An exposed tryptophan stood at the center of the site, in a target loop that also offered a short run of backbone for pairing. The target was a toxin-antitoxin system protein from Neisseria, and the binder was an antibody Fv with one heavy and one light variable domain. All structures and outcomes here were computed, not measured: each effect came from a model's scoring of a predicted interface, and no experiment has confirmed any of them.

Target sequence: MDSEAQRRHNRRIASIRTGKAWLMNDSKWQKIFDVVFAETGQQFAKAKMLGDERMYDMRLEIYSEDLRGYSDDWIAGPLKLSEIEYIETVLPPDVCAARLTQAIRERGQYEFEIKDQTLTIYGYL

Starting binder, heavy then light: VH: QVQLQQSGGGSVKPGGSLKLSCSASGFDIKYSTMSWVRQTPEKRLEWVASMRLGGNTLYPDTVKGRFTISRDTVKNIVYLQMSSLRSEDTAMYYCVRTYQGDKYWGQGTTVTVSS VL: DVLLTQTPLSLPVSLGEQASISCRSSQSLVDYYGNTYREWYLQKPGQSPKLLIYKVSNLDSGVPDRFSGSGSGTDFTLKISRVEAEDLGIYYCFQGDPGSYTFGGGTKLEIK

Predicted complex (target, then binder):
């Protein structure tokens, strides 16, 4: 049986979801993590979770099928990918924004922006 | 409701071994970071083991090679195997779950290492 | 290795007084993205430690707003604006780094 805190969290998430476009499934998150690593070498991002004021550090890590749907934050522990509102990552100075944009577009339909050498990828809008 | 039921503590002579257990209910330990943190008689807190997502294990140098964290994901139990115990390992040992920012501590089990 | 030094080790107060606890680290503890992973825990008598404050200044769920956290770089402070009996116990600061977790030595908050 879930705790009252967990049931309250789940209801809050469900409510937030009805008011937003849900843009990313677990497979799309894992695919975009791979693209970002391949193009930039970046392995880390900040994650904003739905209904949470905190920003989490997360690994841009591809997991086996058993662990699909999660990323790991050093302090907060596992983070559920389906609850990511957006991630931000700082790009290395030598990364060309136009090339990265093209590489992302070639992998699928993603909502993202690159501004001031920061890539933002949206899970919800 | 999240619960952590700890067992396996006791008294042992230096050089001995103990295996602590932490039985979890209300969540699947496979998708949590599970840690062991000890509190010495002087009330200092010291992290001694973690198992992160994917089964990756971490230890401080003070216990590396002597302590092993493991788990049984079918029974939903986390273990701490302690070997080559020393008097400075005497402490209250806590099992700790970390998941999406939430941290839940078990009630602790006492380990006493004395000759 | 990071060392966390808490002061004072013992803090006698009267109910209703302000309390202030300092935690200093041996080096700046800011990650690549500028985040500082400093937490504060309270262990009340006979209980396990419980999280009060995460990421320097954010109150955990259910923590009264008389608690506050602040600081940057190597210096961090926990304050209680008006101490109540339920606030008594041992306070620990905490720092998480990749591959390592460190607690401060503790500060016992007690009644004069």
């Amino acid at each position: 049986m879930d705790s009252e805190a967990q049931r309250r969290h789940n209801r809050r998430i469900a409510s937030i979801r009805t008011g937003k476009a849900w843009l990313m499934n677990d497979s799309k998150w894992q695919k975009i993590f791979d693209v970002v690593f391949a193009e930039t070498g970046q392995q880390f991002a900040k994650a904003k979770m739905l209904g949470d004021e905190r920003m989490y550090d997360m690994r841009l890590e591809i997991y086996s099928e058993d662990l699909r749907g999660y990323s790991d934050d050093w302090i907060a522990g596992p983070l559920k990918l389906s609850e990511i509102e957006y991630i931000e990552t700082v790009l290395p100075p030598d990364v060309c924004a136009a090339r990265l944009t093209q590489a992302i577009r070639e992998r699928g339909q993603y909502e993202f922006e690159i501004k001031d050498q920061t890539l933002t990828i949206y899970g919800y809008l | 409701q999240v619960q952590l039921q700890q067992s396996g503590g006791g008294s042992v002579k230096p050089g001995g071994s103990l295996k602590l257990s932490c039985s979890a209910s209300g969540f699947d330990i496979k998708y949590s970071t599970m840690s062991w943190v000890r509190q010495t008689p002087e009330k200092r807190l010291e992290w001694v083991a973690s198992m992160r997502l994917g089964g990756n294990t971490l230890y401080p140098d003070t216990v590396k090679g002597r302590f092993t964290i493991s788990r049984d994901t079918v029974k939903n139990i986390v273990y701490l195997q302690m070997s080559s115990l020393r008097s400075e390992d005497t402490a209250m040992y806590y099992c700790v779950r970390t998941y999406q920012g939430d941290k839940y501590w078990g009630q602790g089990t006492t380990v006493t290492v004395s000759s | 290795d990071v060392l966390l030094t808490q002061t004072p080790l013992s803090l006698p107060v009267s109910l209703g007084e302000q309390a202030s606890i300092s935690c200093r680290s041996s080096q700046s503890l800011v990650d690549y993205y500028g985040n500082t992973y400093r937490e504060w825990y309270l262990q009340k008598p006979g209980q396990s430690p419980k999280l009060l404050i995460y990421k320097v200044s954010n109150l955990d769920s259910g923590v009264p707003d008389r608690f506050s956290g602040s600081g940057s770089g190597t210096d961090f402070t926990l304050k209680i604006s008006r101490v109540e009996a339920e606030d008594l116990g041992i306070y620990y600061c905490f720092q998480g780094d990749p591959g390592s977790y460190t607690f401060g030595g503790g500060t016992k908050l007690e009644i004069k």

Binder residues are numbered sequentially along each chain. In the starting model, the target's Trp74 lay between the two chains, touched by heavy Arg52 and Leu58 and by light Pro98 and Tyr101. Heavy Leu53 and Tyr99 covered the target's Tyr70 and Pro78, while the heavy CDR-H3 backbone paired with Ala76 and Pro78. The light CDR-L1 reached Phe44, Ala45 and Asp57. Charge was mixed, with Lys46, Arg54 and Arg59 close to Asp57, Asp66 and Asp72. Each variant below was built on the running best, which at the outset was the starting binder.

The first variant carried the heavy-chain replacement G101P, in CDR-H3. With G101P in place, predicted binding to the target was far weaker than for the running best, which was kept. Gly101 had shared a backbone-to-backbone hydrogen bond with the target's Ala76. The variant could not be placed with confidence, so its contacts could not be compared. Proline has a rigid backbone without an amide hydrogen, which may have disfavored that pairing.

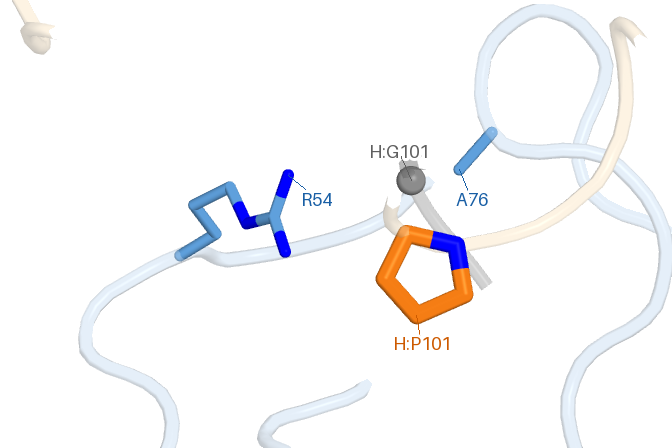
Heavy-chain G101P laid onto the earlier pose, with the old side chain gray, the new one orange, and the target's Arg54 and Ala76 blue. In every panel, a dashed line is a polar contact in that particular model; only those that persist from model to model count as bonds in the text.

The next variant carried Y32N in the light chain, in CDR-L1. Under Y32N, predicted affinity for the target went up, and the variant became the running best. Residue 32 itself explained little: Tyr32 had only grazed the target's Gln42, and Asn32 only grazed Phe44. Elsewhere, the backbone of heavy Gly101 gained a hydrogen bond to the target's Arg54, and light Asp60 formed a salt bridge with the same arginine. These new polar contacts may have contributed.

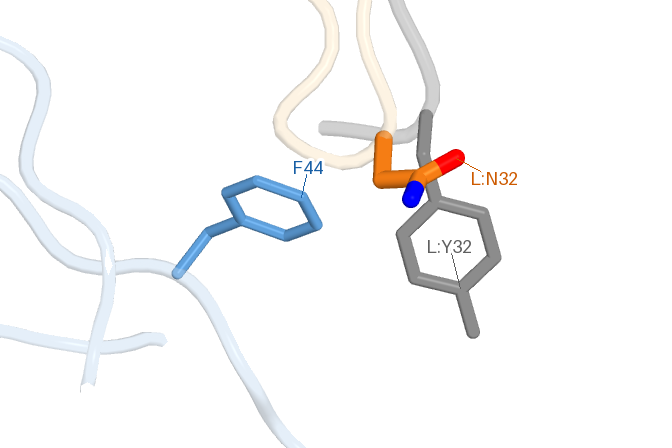
Light-chain Y32N, with the old binder laid onto the new pose and the target's Phe44 shown.

Two replacements were then combined, Y99D in heavy CDR-H3 and N35S in light CDR-L1. With Y99D and N35S, the predicted affinity of the binder for the target fell sharply, and the running best was unchanged. Heavy Tyr99 had rested against the target's Tyr70 and Pro78, and light Asn35 had hydrogen-bonded to Asp57. Neither new residue had a reliable modeled position. Exchanging an aromatic ring for a small charged group beside Tyr70 and Pro78 was a plausible cause, but the pair did not separate the two effects.

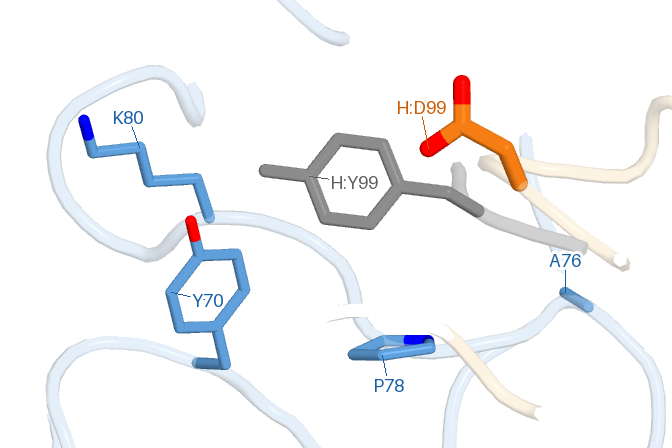
Heavy-chain Y99D near the target's Tyr70, Ala76, Pro78 and Lys80.

In heavy CDR-H2, the replacement was L53F. With L53F in place, predicted binding to the target was weaker than for the running best, so Leu53 was retained. The leucine had touched the target's Tyr63, Leu67, Tyr70, Asp72 and Pro78. Phenylalanine kept all of these except Tyr63. The larger, flat ring may have filled this spot less well than the compact leucine.

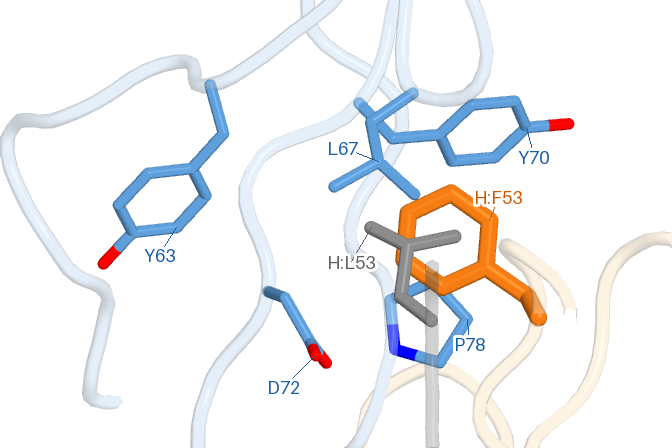
Heavy-chain L53F among the target's Tyr63, Leu67, Tyr70, Asp72 and Pro78.

The light-chain replacement F94M lay in CDR-L3. Under F94M, predicted affinity for the target went down, and the running best stood. Neither Phe94 nor Met94 had a lasting contact with the target, so any effect was probably indirect. Light Asn35 and Tyr37 both lost their hydrogen bonds to the target's Asp57, and heavy Gly101 lost its bond to Arg54. Light Lys55 moved against Asp57 but also came near the like-charged Lys46. The lost hydrogen bonds may account for the decline.

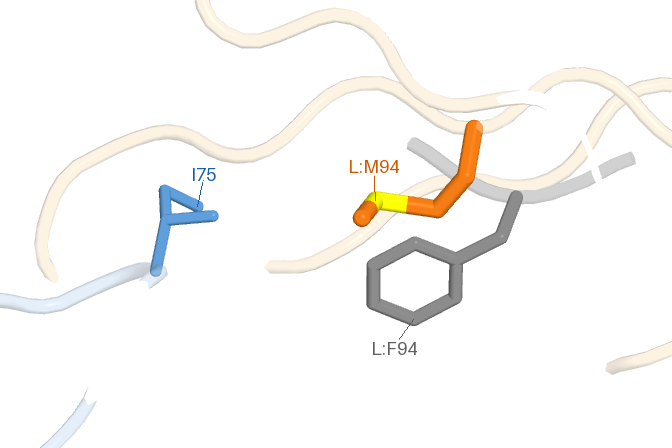
Light-chain F94M, with the target's Ile75 shown.

Y54S replaced a light-chain framework residue at the edge of the interface. With Y54S, the predicted affinity of the binder for the target stayed about where it was, and the variant was not carried forward. Tyr54 had lain against the target's Arg54, whereas Ser54 made no steady contact. The hydrogen bond from the heavy Gly101 backbone to Arg54 also disappeared. That both could go at so little cost suggested that these contacts with Arg54 counted for little.

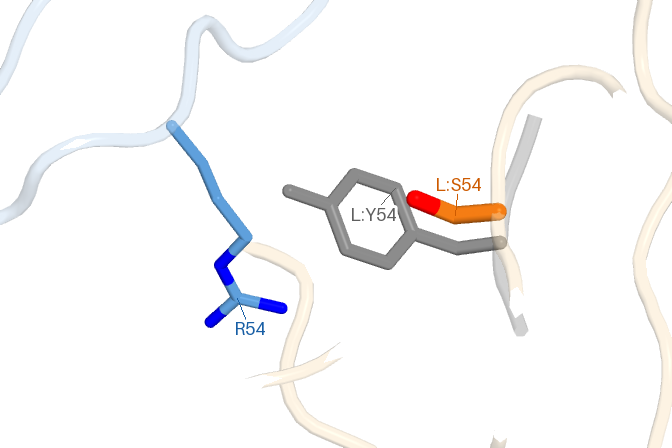
Light-chain Y54S beside the target's Arg54.

Three replacements came together next: N56R in heavy CDR-H2, Y99W in heavy CDR-H3 and Y33Q in light CDR-L1. With all three in place, predicted binding to the target was weaker than for the running best, which was retained. Arg56 only brushed the target's Tyr63, where Asn56 had made no steady contact. Trp99 exchanged firm contact with Tyr70 and Pro78 for glancing contact with those residues, His9 and Ala76. Light Gln33 kept Phe44 and gained a hydrogen bond to Gln42, but gave up Ala45, Lys46, Thr89 and Val90. Poorer packing may have outweighed the added polar contact, though no single replacement could be blamed.

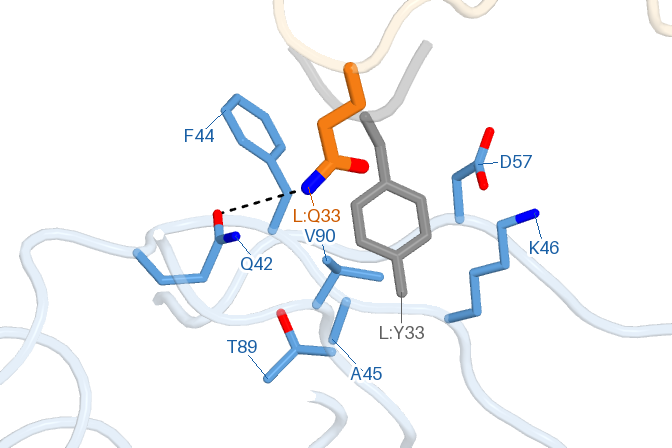
Light-chain Y33Q near the target's Gln42, Phe44, Ala45, Lys46, Asp57, Thr89 and Val90.

Another triple variant joined Q100Y in heavy CDR-H3 to Y33Q and N35D in light CDR-L1. Under these replacements, predicted affinity for the target went up, and the variant became the running best. Heavy Tyr100 kept the backbone pairing with the target's Ala76 and Pro78 and the side-chain hydrogen bond to the backbone of Lys80. It also settled against Met49 and Leu79 and hydrogen-bonded to Glu83. Light Gln33 now held Phe44, Thr89 and Val90, with hydrogen bonds to Thr89 and to the Val90 backbone. Light Asp35 exchanged its bond to Asp57 for a salt bridge with Lys46, despite lying near the like-charged Asp57. Light Asn32 gained a hydrogen bond to Gln42, while both earlier gains at Arg54 were lost. The new polar and packing contacts may together have outweighed those losses, but their shares could not be separated.

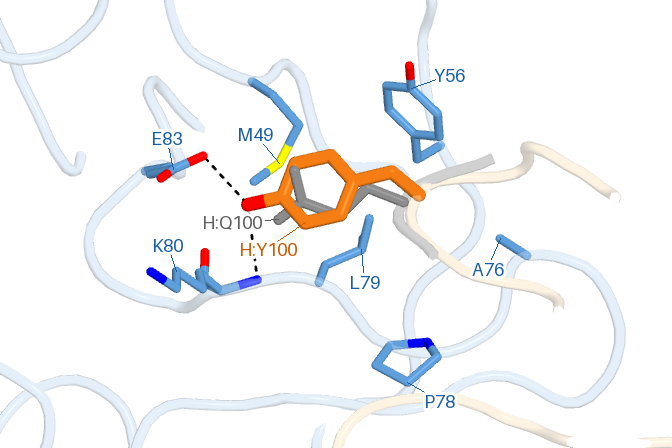
Heavy-chain Q100Y near the target's Met49, Tyr56, Ala76, Pro78, Leu79, Lys80 and Glu83.

T98Y enlarged a side chain in heavy CDR-H3. With T98Y, the predicted affinity of the binder for the target fell, and Thr98 was kept. The threonine had sat firmly against the target's Ala76. The tyrosine touched residues 74 to 78 only lightly, and heavy Leu58 lost its contact with Trp74. The added bulk may have disturbed the packing here.

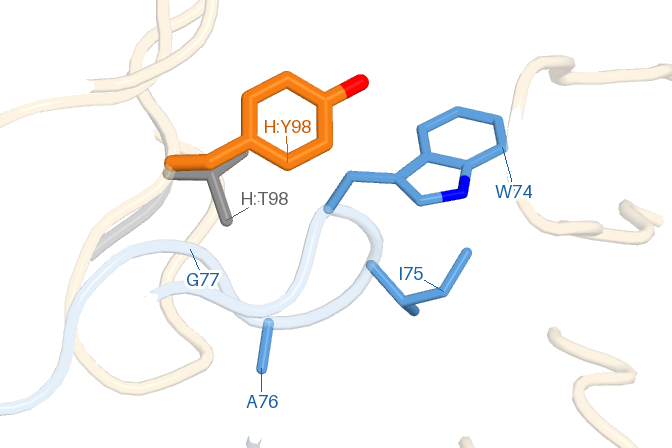
Heavy-chain T98Y near the target's Trp74, Ile75, Ala76 and Gly77.

Two light-chain replacements followed as a pair, D31S in CDR-L1 and D97S in CDR-L3. With D31S and D97S in place, predicted binding to the target was stronger than for the running best, and the pair was carried forward. Asp31 had stood near the target's Asp57, and Ser31 removed that like charge while making no steady contact. Residue 97 touched the target only lightly before and after, at Ile75 and then at Trp74 and Ile75. Reduced repulsion near Asp57 was a plausible reason, although the pair was not separated.

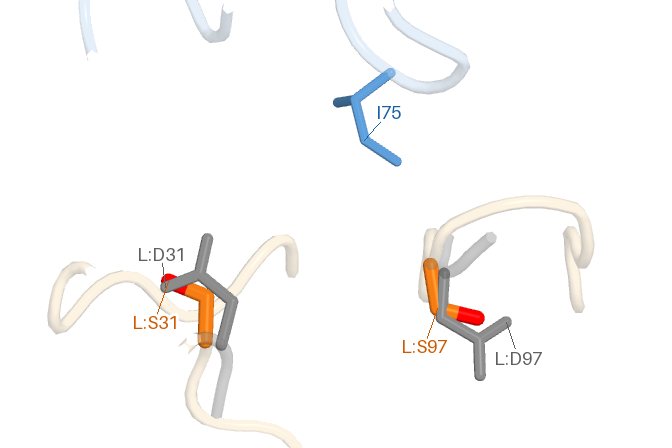
Light-chain D31S and D97S, with the target's Ile75 shown.

The next variant combined G26N in heavy CDR-H1, T98L in heavy CDR-H3 and N32L in light CDR-L1. Under the three replacements, predicted affinity for the target held about steady, and the running best remained in place. Asn26 gained firmer contact with the target's Ser3, and Leu98 with Ala76 and Gly77. Leu32 lost the hydrogen bond to Gln42 but lay against Phe44. Elsewhere, heavy Asp102 gained a salt bridge with Arg54, while light Lys55 lost one with Asp57. The gains and losses may have offset each other.

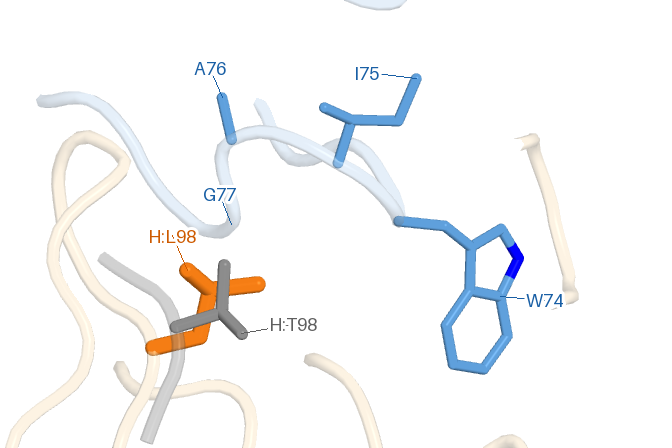
Heavy-chain T98L near the target's Trp74, Ile75, Ala76 and Gly77.

Y99L, G101S and D102T altered three nearby residues of heavy CDR-H3. With these replacements, the predicted affinity of the binder for the target fell sharply, and none was kept. Tyr99 had rested against the target's Tyr70 and Pro78, Gly101 had paired with the Ala76 backbone, and Asp102 had only grazed Arg54. No dependable pose emerged for the variant. Loss of the aromatic ring at 99 may have contributed, but the three effects remained entangled.

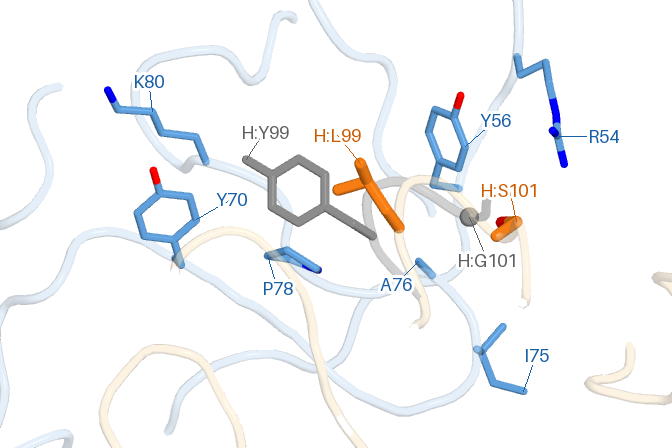
Heavy-chain Y99L and G101S near the target's Arg54, Tyr56, Tyr70, Ile75, Ala76, Pro78 and Lys80.

N32W placed a large aromatic residue in light CDR-L1. With N32W in place, predicted binding to the target was about the same as for the running best, and Asn32 was retained. The tryptophan gave up the hydrogen bond to Gln42 but lay against Gln42, Val90 and Pro92. Heavy Asp102 gained a salt bridge with Arg54, whereas light Gln33 lost its contact with Phe44. Broader packing may have compensated for the lost polar contact.

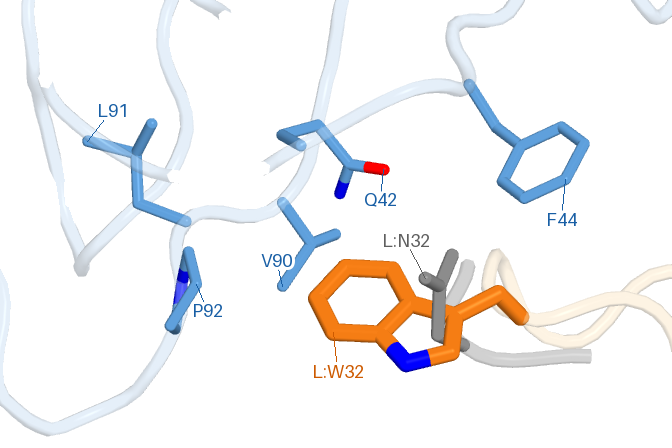
Light-chain N32W near the target's Gln42, Phe44, Val90, Leu91 and Pro92.

Y31W exchanged one aromatic residue for a larger one in heavy CDR-H1. Under Y31W, predicted affinity for the target went down sharply, and the running best was kept. Tyr31 had touched the target's Leu67 and Tyr70, but Trp31 held only Tyr70. Heavy Lys30 also lost Leu67, and light Gln33 lost its packing against Thr89 and Val90. The bulkier ring may have fitted poorly beside Leu67.

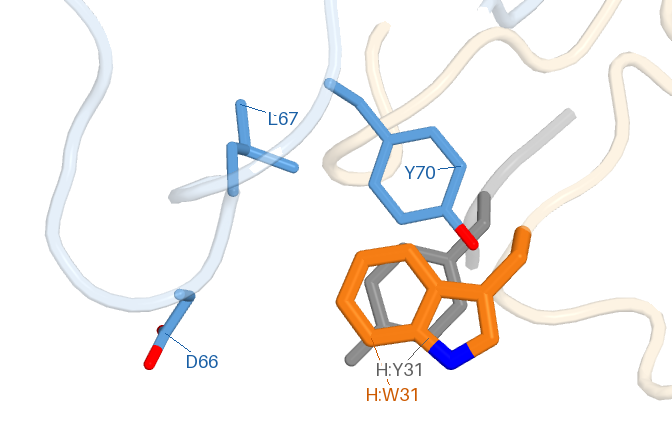
Heavy-chain Y31W near the target's Asp66, Leu67 and Tyr70.

The overall best was therefore the variant completed by D31S and D97S. It differed from the starting binder by Q100Y in the heavy chain and D31S, Y32N, Y33Q, N35D and D97S in the light chain. Its predicted binding was far stronger than that of the start, with moderate confidence in the modeled interface.

Final binder, heavy then light: VH: QVQLQQSGGGSVKPGGSLKLSCSASGFDIKYSTMSWVRQTPEKRLEWVASMRLGGNTLYPDTVKGRFTISRDTVKNIVYLQMSSLRSEDTAMYYCVRTYYGDKYWGQGTTVTVSS VL: DVLLTQTPLSLPVSLGEQASISCRSSQSLVSNQGDTYREWYLQKPGQSPKLLIYKVSNLDSGVPDRFSGSGSGTDFTLKISRVEAEDLGIYYCFQGSPGSYTFGGGTKLEIK

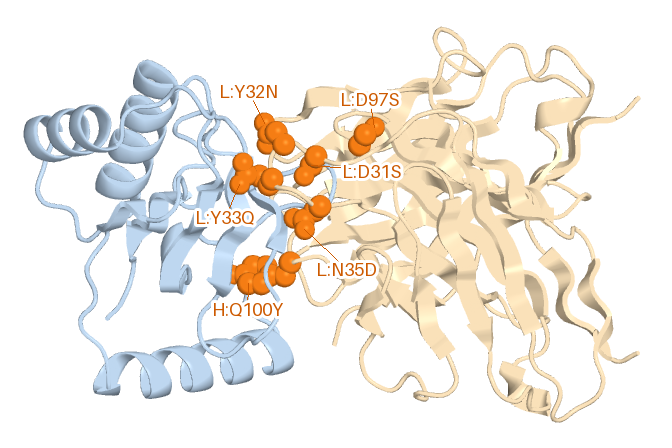
The whole final complex, with the target pale blue, the binder pale orange, and the side chains changed from the start shown as orange spheres.

For this target, the predictions favored a heavy chain that kept Tyr31 against Leu67 and Tyr70, a compact Leu53 against Leu67, Tyr70 and Pro78, and Tyr99 against Tyr70 and Pro78. Tryptophan at 31 and phenylalanine at 53 were each disfavored alone. At 99, aspartate, tryptophan and leucine all appeared in weaker variants, though always with other changes. Gly101 was best left alone: proline was strongly disfavored, and serine failed only in company. At 98, threonine was preferred to tyrosine, while leucine was tolerated in a combination. Tyrosine at 100 was promising for its contacts with Met49, Leu79 and Glu83, but was never tested alone.

In the light chain, small or polar residues suited the rim of the site. Asparagine at 32 improved on tyrosine, yet leucine, in combination, and tryptophan did about as well as asparagine. Glutamine at 33 appeared in both a weaker and a stronger variant, so its value probably depended on its surroundings. Aspartate at 35 could pair with Lys46, and serine at 31 avoided negative charge near Asp57; both ideas rested on combined changes. Phe94 was worth keeping despite its lack of steady contact, whereas Tyr54 could become serine at little predicted cost. Above all, the predictions favored preserving the backbone pairing at Ala76 and Pro78 and the close fit around Tyr70, and avoiding extra bulk where the heavy chain already fitted well.